The binder, an antibody Fv, covered a largely polar surface of a Dabb family protein from Oceanospirillaceae, where a helix runs through a short loop into a strand.

Target sequence: MLQHYITLKFKEGTPEAHRDEFCRRMLALQESIDEVKEIQIGRDIVNEARSWHLLIKLVVADIDSLKRYQAHPEHQALIAFNGPYVDVIGVVDFNNFI

Starting design: VH: QVQLKESGPGLVAPSQSLSITCTVSGFSLTSSHDHWVRQPPGKGLEWLGVIFSDGTKLYNSALMSRVSISKDNSKSQVFLKMKSLQTDDTAMYYCARRDVGEDGTNNGLQYWGQGTSVTVSS VL: QAVVTQESALTTSPGETVTLTCRSSTGAVKDPHNPNWVQEKPDHLFTGLIGGTSNRVPGVPARFSGSLIGDKAALTITGAQTEDEAIYFCALLFGADWVFGGGTKLTVL

Folding the sequences together gives this model.
Amino acid sequence: MLQHYITLKFKEGTPEAHRDEFCRRMLALQESIDEVKEIQIGRDIVNEARSWHLLIKLVVADIDSLKRYQAHPEHQALIAFNGPYVDVIGVVDFNNFI
Amino acid sequence: QVQLKESGPGLVAPSQSLSITCTVSGFSLTSSHDHWVRQPPGKGLEWLGVIFSDGTKLYNSALMSRVSISKDNSKSQVFLKMKSLQTDDTAMYYCARRDVGEDGTNNGLQYWGQGTSVTVSS
Amino acid sequence: QAVVTQESALTTSPGETVTLTCRSSTGAVKDPHNPNWVQEKPDHLFTGLIGGTSNRVPGVPARFSGSLIGDKAALTITGAQTEDEAIYFCALLFGADWVFGGGTKLTVL
Repeated sequence: MLQHYITLKFKEGTPEAHRDEFCRRMLALQESIDEVKEIQIGRDIVNEARSWHLLIKLVVADIDSLKRYQAHPEHQALIAFNGPYVDVIGVVDFNNFI
Repeated sequence: QVQLKESGPGLVAPSQSLSITCTVSGFSLTSSHDHWVRQPPGKGLEWLGVIFSDGTKLYNSALMSRVSISKDNSKSQVFLKMKSLQTDDTAMYYCARRDVGEDGTNNGLQYWGQGTSVTVSS
Repeated sequence: QAVVTQESALTTSPGETVTLTCRSSTGAVKDPHNPNWVQEKPDHLFTGLIGGTSNRVPGVPARFSGSLIGDKAALTITGAQTEDEAIYFCALLFGADWVFGGGTKLTVL
């Protein structure tokens, strides 16, 4: 299975209500996008200068499934909803942990 | 064969908390998304939330300050907790299962429990 | 607050084709709303029929089909049978909230 890990920082001043709703809509993709096998979201609790705000784990079958997921209308709608509030995104894609 | 059975308190006083257990047989809770739905007397269905196969949770936005869902995979039990009950929380309460099929096909809420009646009254 | 609207009641006869509809207050119903159909028979017997717009739950008779028709989700029963007399609920996913319709009582005479 393909592991799609996302790190995300919100822009300064992003309301907590927006961050919460993003997490809710991200988790709901498990109900709307067949390619999504698993989603887990961690919120950072250490808050250091180098800390991100969220870590998102998404599992799909393979690279072709990832491409269909990324093109999916619900994923595009989520990106449009969240995009104005995103400072930085990091991504790592891999099959197996070392 | 898959079976779900809800067990709850029947009668709860206003402002108190509700705990309902859904006991599941015939499948693993690691292979399903498990939903809670209620039906007030003479009314339609209201979705309360879901616990996903991996244990992450999603709640109805109108109720999420009062609702908590958890599960115990080893006991095949899904739990609903609600706090600060009022008389309009009187309903039949159901657990329902969405199968996380081997092919990932979205087949809907295939199996439902029989429901448990909860009355909120002084 | 999205509202999901269904016909309150429909009447059909054995062997006829009947279509139940599911409308959203927010606009056209599309596949990402994940239209689900659930049947309720007497004594609170709920059974899922359709998920993901058109995916029939295993064991559901082939006469039940789901689709999008115009701006609505639809459940079509092709060749209705007397045992299909029931209440039919649809549910739609709006972002992160599932919303059920009020249900359609189908009478088969």

Binder residues carry the prefix H: (heavy chain) or L: (light chain), target residues carry none, and numbering is sequential along each chain. The helix presented R24, L27, Q30 and E31, the loop D34, and the strand K37 to Q40. All structures and binding outcomes here were computed, and none came from experiment. Each mutant was compared with the parent sequence, the best design up to that point.

## Mutant 1

The H:G104E variant was predicted to bind far more weakly than the parent sequence. This CDR-H3 glycine had only grazed D34 and K37. The mutant had no reliable pose, so the cause was uncertain, though a new negative charge near D34 may have been unwelcome.

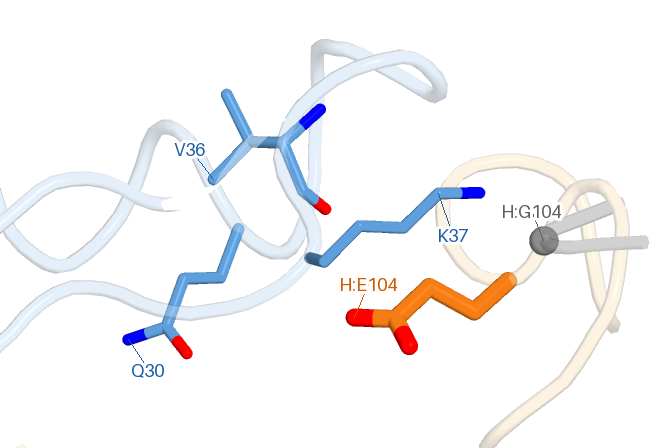
H:G104E laid onto the parent's pose near Q30, V36 and K37, with the old side chain gray, the new one orange and target residues blue. Each close-up shows one of several predicted models, with close polar atoms joined by dashes; the text goes by what most predictions agree on, which may be fewer bonds.

## Mutant 2

Given H:D54N and L:W98R, the binder was expected to bind better. In CDR-H2, H:D54 had sat close to the like charge of E38. The neutral asparagine still rested against E38 and added hydrogen bonds to Q30 and the backbone of I39. In CDR-L3, arginine replaced the tryptophan's hydrogen bond and packing on E31 with a salt bridge, while L:A96 lost a backbone hydrogen bond to R24. Both mutations plausibly suited these acidic residues, but their shares could not be separated. Both were carried forward.

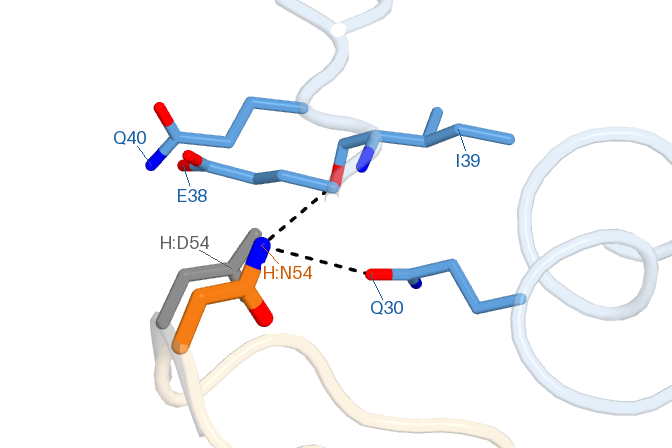
H:D54N beside Q30, E38, I39 and Q40.

## Mutant 3

With H:V50R, H:G104D and L:P32K, the modelled interaction was severely undermined. H:R50 made a salt bridge to E31 where valine had made no steady contact, and H:D104 paired with K37 while pressing against D34. In CDR-L1, lysine kept the proline's contact with E74 but not P73. Packing of H:T56 on Q40 and L:A96 on R25 also vanished. New salt bridges thus did not guarantee a better prediction.

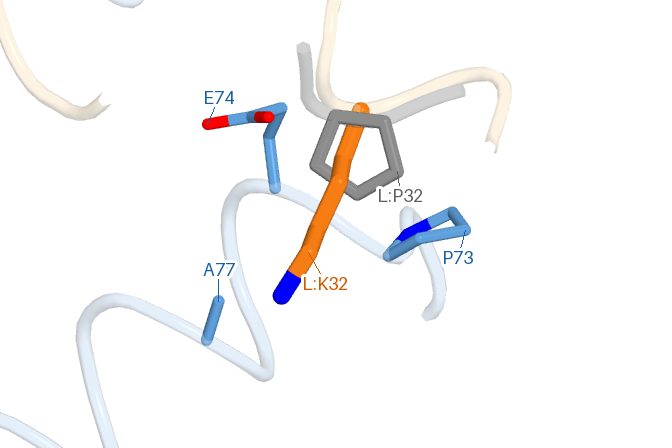
L:P32K beside P73, E74 and A77.

## Mutant 4

The sequence containing H:L58Q, H:N106H and L:G95Y bound far more loosely in the prediction. In CDR-H2, glutamine traded the leucine's contact with A28 for a hydrogen bond to the R24 backbone. In CDR-H3, histidine lost the asparagine's hydrogen bond to the E31 backbone. L:Y95 lay against R25, which the glycine had only brushed, and L:A96 lost its contact there. Any of these changes could have contributed.

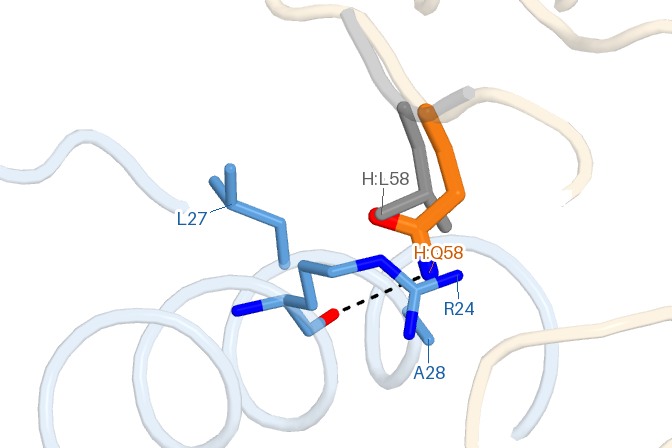
H:L58Q beside R24, L27 and A28.

## Mutant 5

According to the model, H:N107R likely had little effect on binding. Neither side chain at this CDR-H3 position touched the target steadily, so the added charge apparently found no partner. The parent sequence stayed.

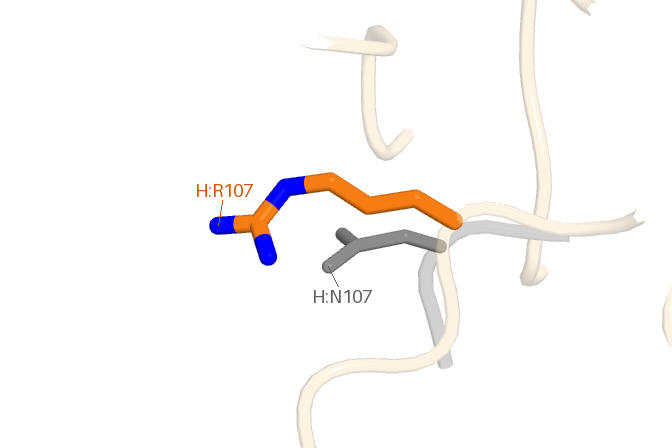
H:N107R, with no target residue close enough to draw.

## Mutant 6

The variant with H:F52Q, H:G104D and H:T105H was predicted to show much weaker binding. In CDR-H2, the phenylalanine ring had covered L27, Q30 and E31. Glutamine instead hydrogen-bonded to Q30 and the L27 backbone, and its neighbor H:T56 lost its hold on Q30 and Q40. The two CDR-H3 positions remained at the fringe, near D34. Losing the broad aromatic contact was a plausible cost, but so was another acid at H:104.

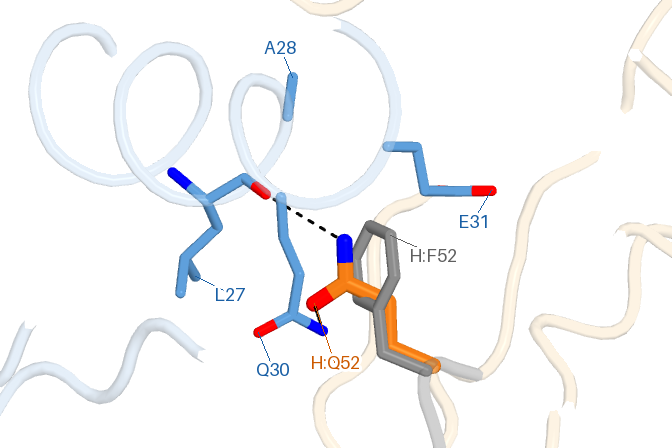
H:F52Q beside L27, A28, Q30 and E31.

## Mutant 7

Given H:L58S, L:N34Q and L:D97S, the binder was expected to bind far worse, and no dependable pose emerged. In the parent, H:L58 had rested on R24 and A28, L:N34 had skimmed E31 and S32, and L:D97 had formed a salt bridge with R24. The serines removed a hydrophobic side chain and a charge, perhaps loosening the grip on R24.

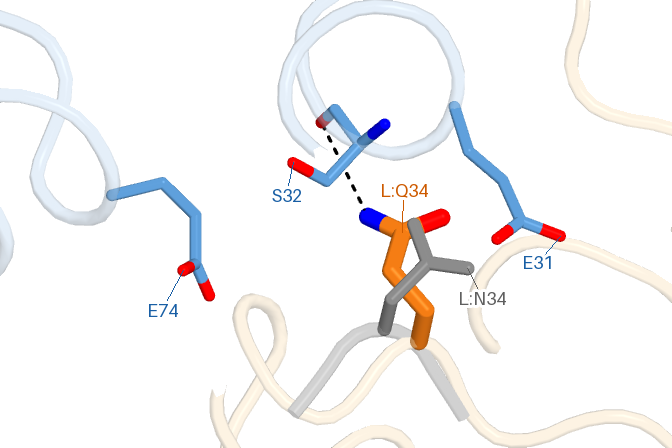
L:N34Q beside E31, S32 and E74.

## Mutant 8

Due to H:R98Y, the computed interaction was weakened. This CDR-H3 arginine had hydrogen-bonded to the backbones of Q30 and E31. Tyrosine kept only the E31 bond, although it also packed against that residue. A positive side chain with several hydrogen-bond donors probably suited the carbonyls and nearby acids better.

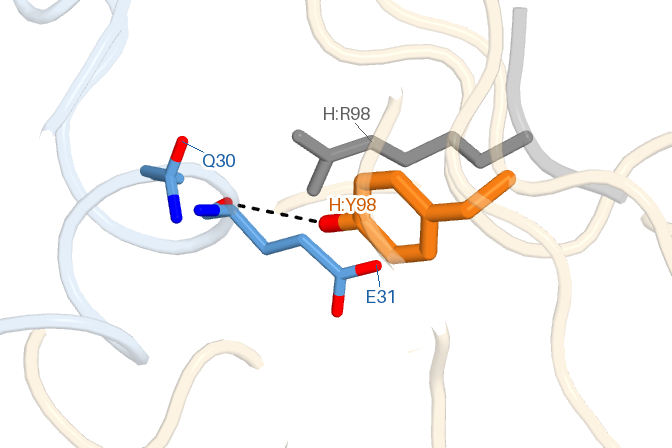
H:R98Y beside Q30 and E31.

## Mutant 9

The sequence containing H:L58V was predicted to bind more tightly. Leucine had lain against R24 and A28, whereas the shorter, branched valine settled on L27. It presumably fitted better against this hydrophobic spot on an otherwise polar helix. The mutation joined the parent sequence.

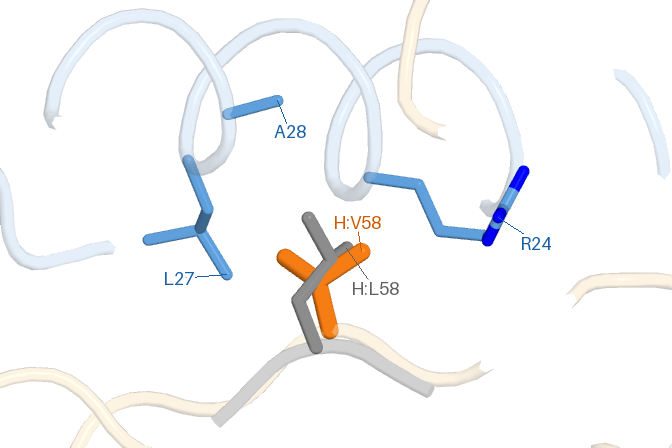
H:L58V beside R24, L27 and A28.

## Mutant 10

In the model, H:Y59E with L:L93I likely left binding about the same. Position H:59 bonded to R24 through its own backbone, which glutamate could do as well as tyrosine. In CDR-L3, isoleucine remained as marginal as leucine, lightly touching E31 and S32. Neither was kept.

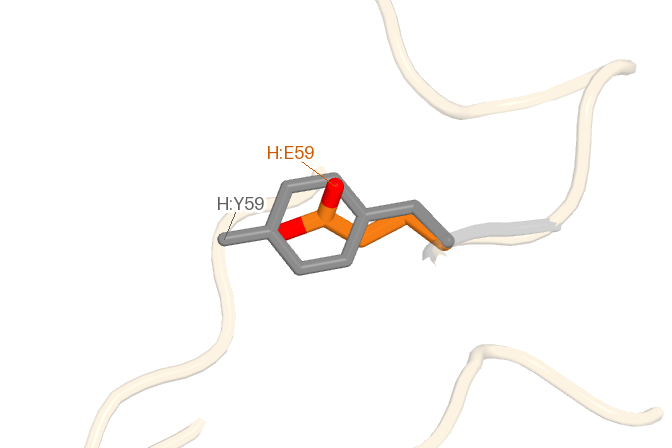
H:Y59E, with no target residue close enough to draw.

## Mutant 11

The L:A96F variant was predicted to bind much more weakly. This CDR-L3 alanine had nestled against R24 and R25. The mutant could not be placed with confidence, and a reasonable inference was that the ring needed more room than the helix allowed.

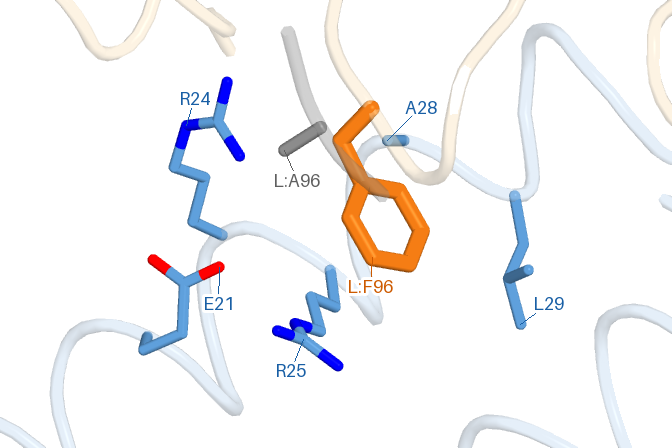
L:A96F beside E21, R24, R25, A28 and L29.

## Mutant 12

Given H:N107R, now alongside H:V58, the binder was expected to bind no differently. The position again lacked steady contact, and H:E102 lost a backbone hydrogen bond to K37 at no evident cost. The parent sequence was retained.

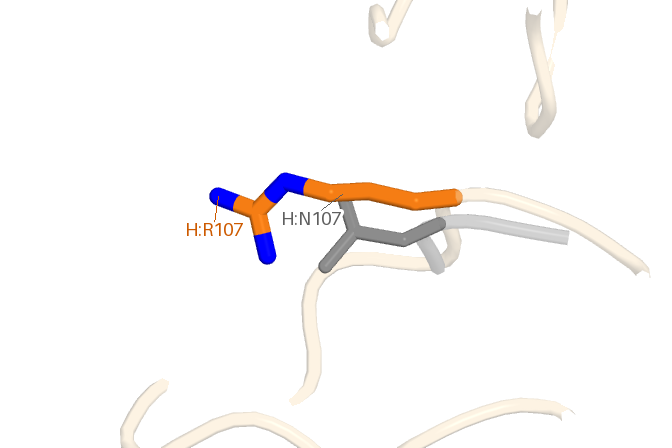
H:N107R, with no target residue near enough to show.

## Mutant 13

With H:H33Y and H:G104S, the modelled interaction was essentially undisturbed. In CDR-H1, histidine had just reached Q30 and E31, whereas tyrosine packed on Q30 and bonded to its backbone. H:S104 made no lasting contact. A small neutral residue thus seemed tolerable at H:104, unless the tyrosine masked a cost. Neither mutation was carried forward.

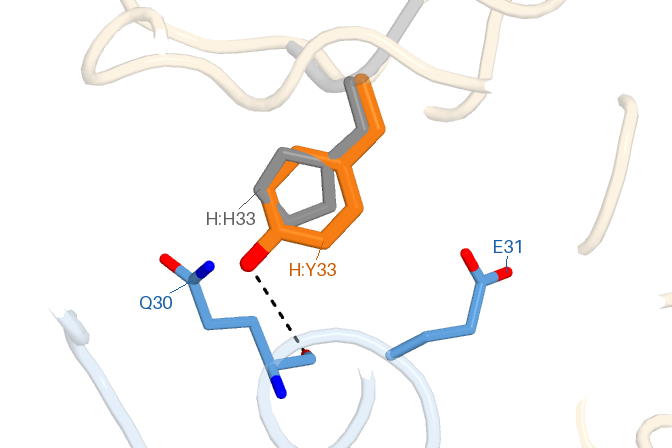
H:H33Y beside Q30 and E31.

## Mutant 14

The sequence containing H:H33E, H:T56S and L:P32R was predicted to bind far more loosely, with no trustworthy pose. H:T56 had packed on L27 and Q40 and hydrogen-bonded to Q30, and serine lacked its methyl group. H:H33E put an acid at a position near E31, while L:P32R replaced the proline that had rested on P73 and E74. The blame could not be divided.

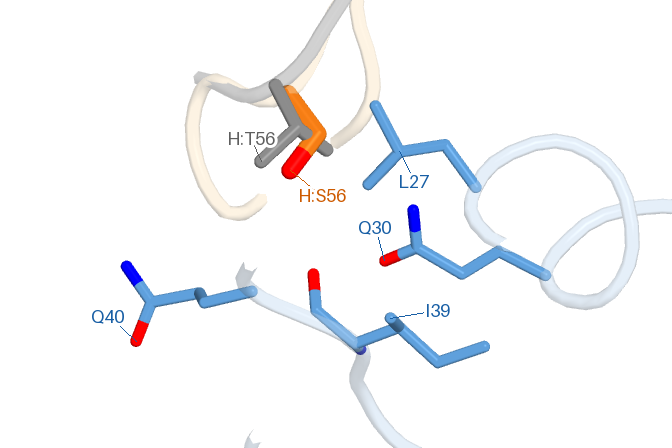
H:T56S laid onto the parent's pose near L27, Q30, I39 and Q40.

## Mutant 15

From what the model said, H:N106Y likely made little difference to binding. Asparagine had bonded to the E31 backbone. Tyrosine hydrogen-bonded to E31, packed against it and reached D34 through its own backbone. H:R98 gained a salt bridge with D34, while H:E102 lost its bond to K37. These exchanges may have balanced out, and the parent sequence stood.

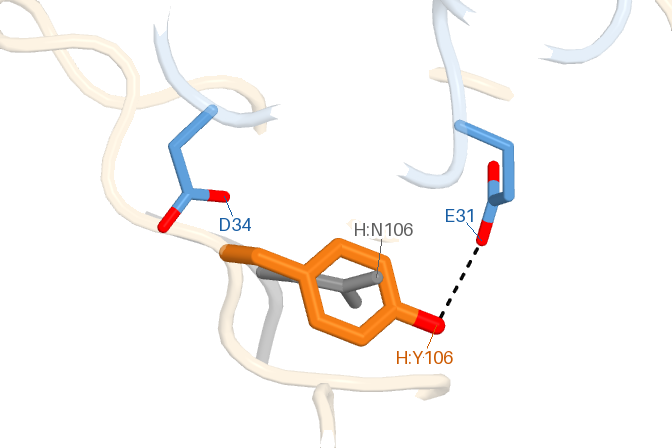
H:N106Y beside E31 and D34.

## Mutant 16

The variant with H:T56H, H:Y59F and L:D97Y was expected to show far weaker binding, and its pose was unresolved. Histidine brought bulk where threonine had fitted among L27, Q30 and Q40, and tyrosine removed the charge that had paired with R24. These seemed likelier causes than H:Y59F, since that position had bonded through its backbone.

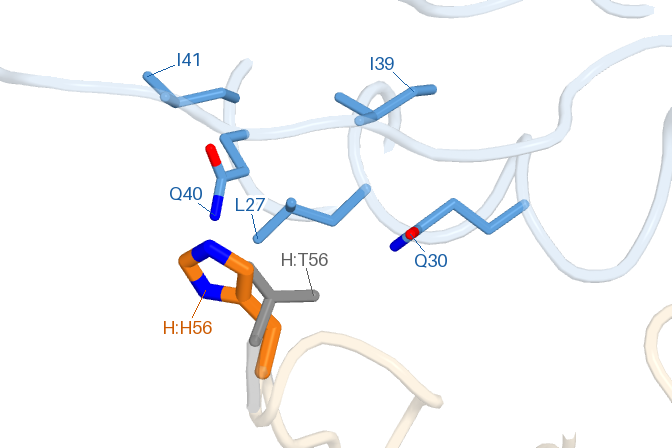
H:T56H beside L27, Q30, I39, Q40 and I41.

## Mutant 17

Given H:K57T, H:N107R and L:P32G, the binder was predicted to bind better. In CDR-H2, threonine only grazed L27, as lysine had, and H:R107 still made no steady contact. Glycine gave up the proline's packing on P73 and E74, merely brushing the latter. H:T56 lost contact with Q40, and H:E102 with K37. The contacts did not explain the gain, though H:N107R alone had been neutral, which pointed toward the other two mutations. All three were kept.

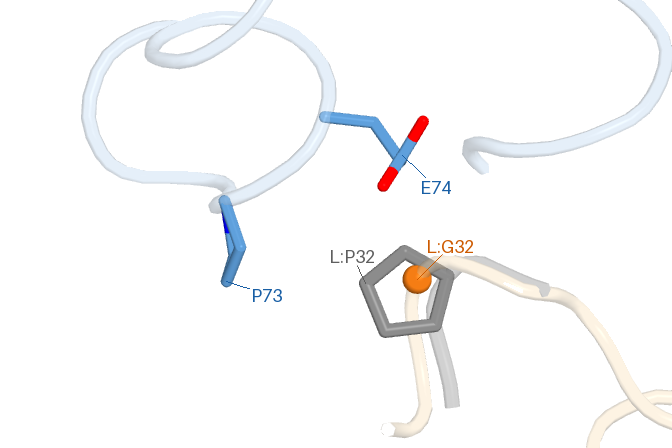
L:P32G beside P73 and E74.

## The design and its target

Mutant 17 was the best design overall, with a confidently modelled interface and far stronger predicted binding than the start. It carried H:D54N, H:K57T, H:L58V, H:N107R, L:P32G and L:W98R.

Final design: VH: QVQLKESGPGLVAPSQSLSITCTVSGFSLTSSHDHWVRQPPGKGLEWLGVIFSNGTTVYNSALMSRVSISKDNSKSQVFLKMKSLQTDDTAMYYCARRDVGEDGTNRGLQYWGQGTSVTVSS VL: QAVVTQESALTTSPGETVTLTCRSSTGAVKDGHNPNWVQEKPDHLFTGLIGGTSNRVPGVPARFSGSLIGDKAALTITGAQTEDEAIYFCALLFGADRVFGGGTKLTVL

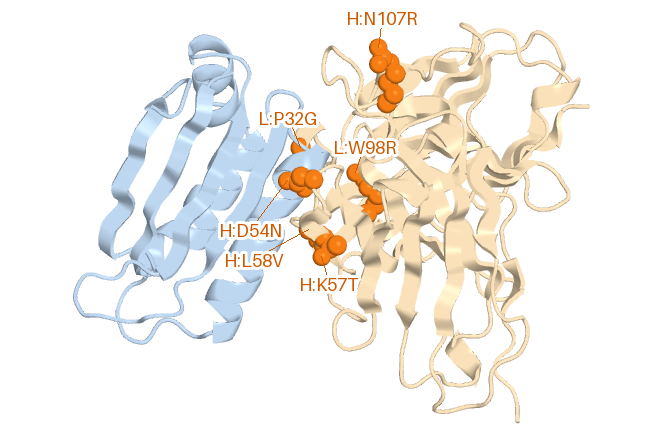
The whole final complex, with the target pale blue, the binder pale orange and side chains that differ from the start as orange spheres.

The predictions favored a binder centered on the helix from R24 to E31. Around L27 they favored hydrophobic packing from aromatic H:F52 and compact H:V58, with H:T56 also bonding to Q30. E31 and its backbone took hydrogen bonds from H:H35, H:R98 and H:N106, with arginine preferred to tyrosine at H:98. Beside E38, neutral H:N54 was favored together with L:R98, although the latter's salt bridge was not among the final contacts. R24 was held by acidic L:D97, small L:A96, H:M64 and the backbone of H:59.

The clearest things to avoid, each tested alone, were glutamate at H:104, a bulky ring at L:96 and tyrosine at H:98. Replacing H:F52, H:T56 or L:D97, making H:58 polar, or putting a basic residue at L:32 also went with much weaker predicted binding, but only in combined mutants, so those cautions were less certain.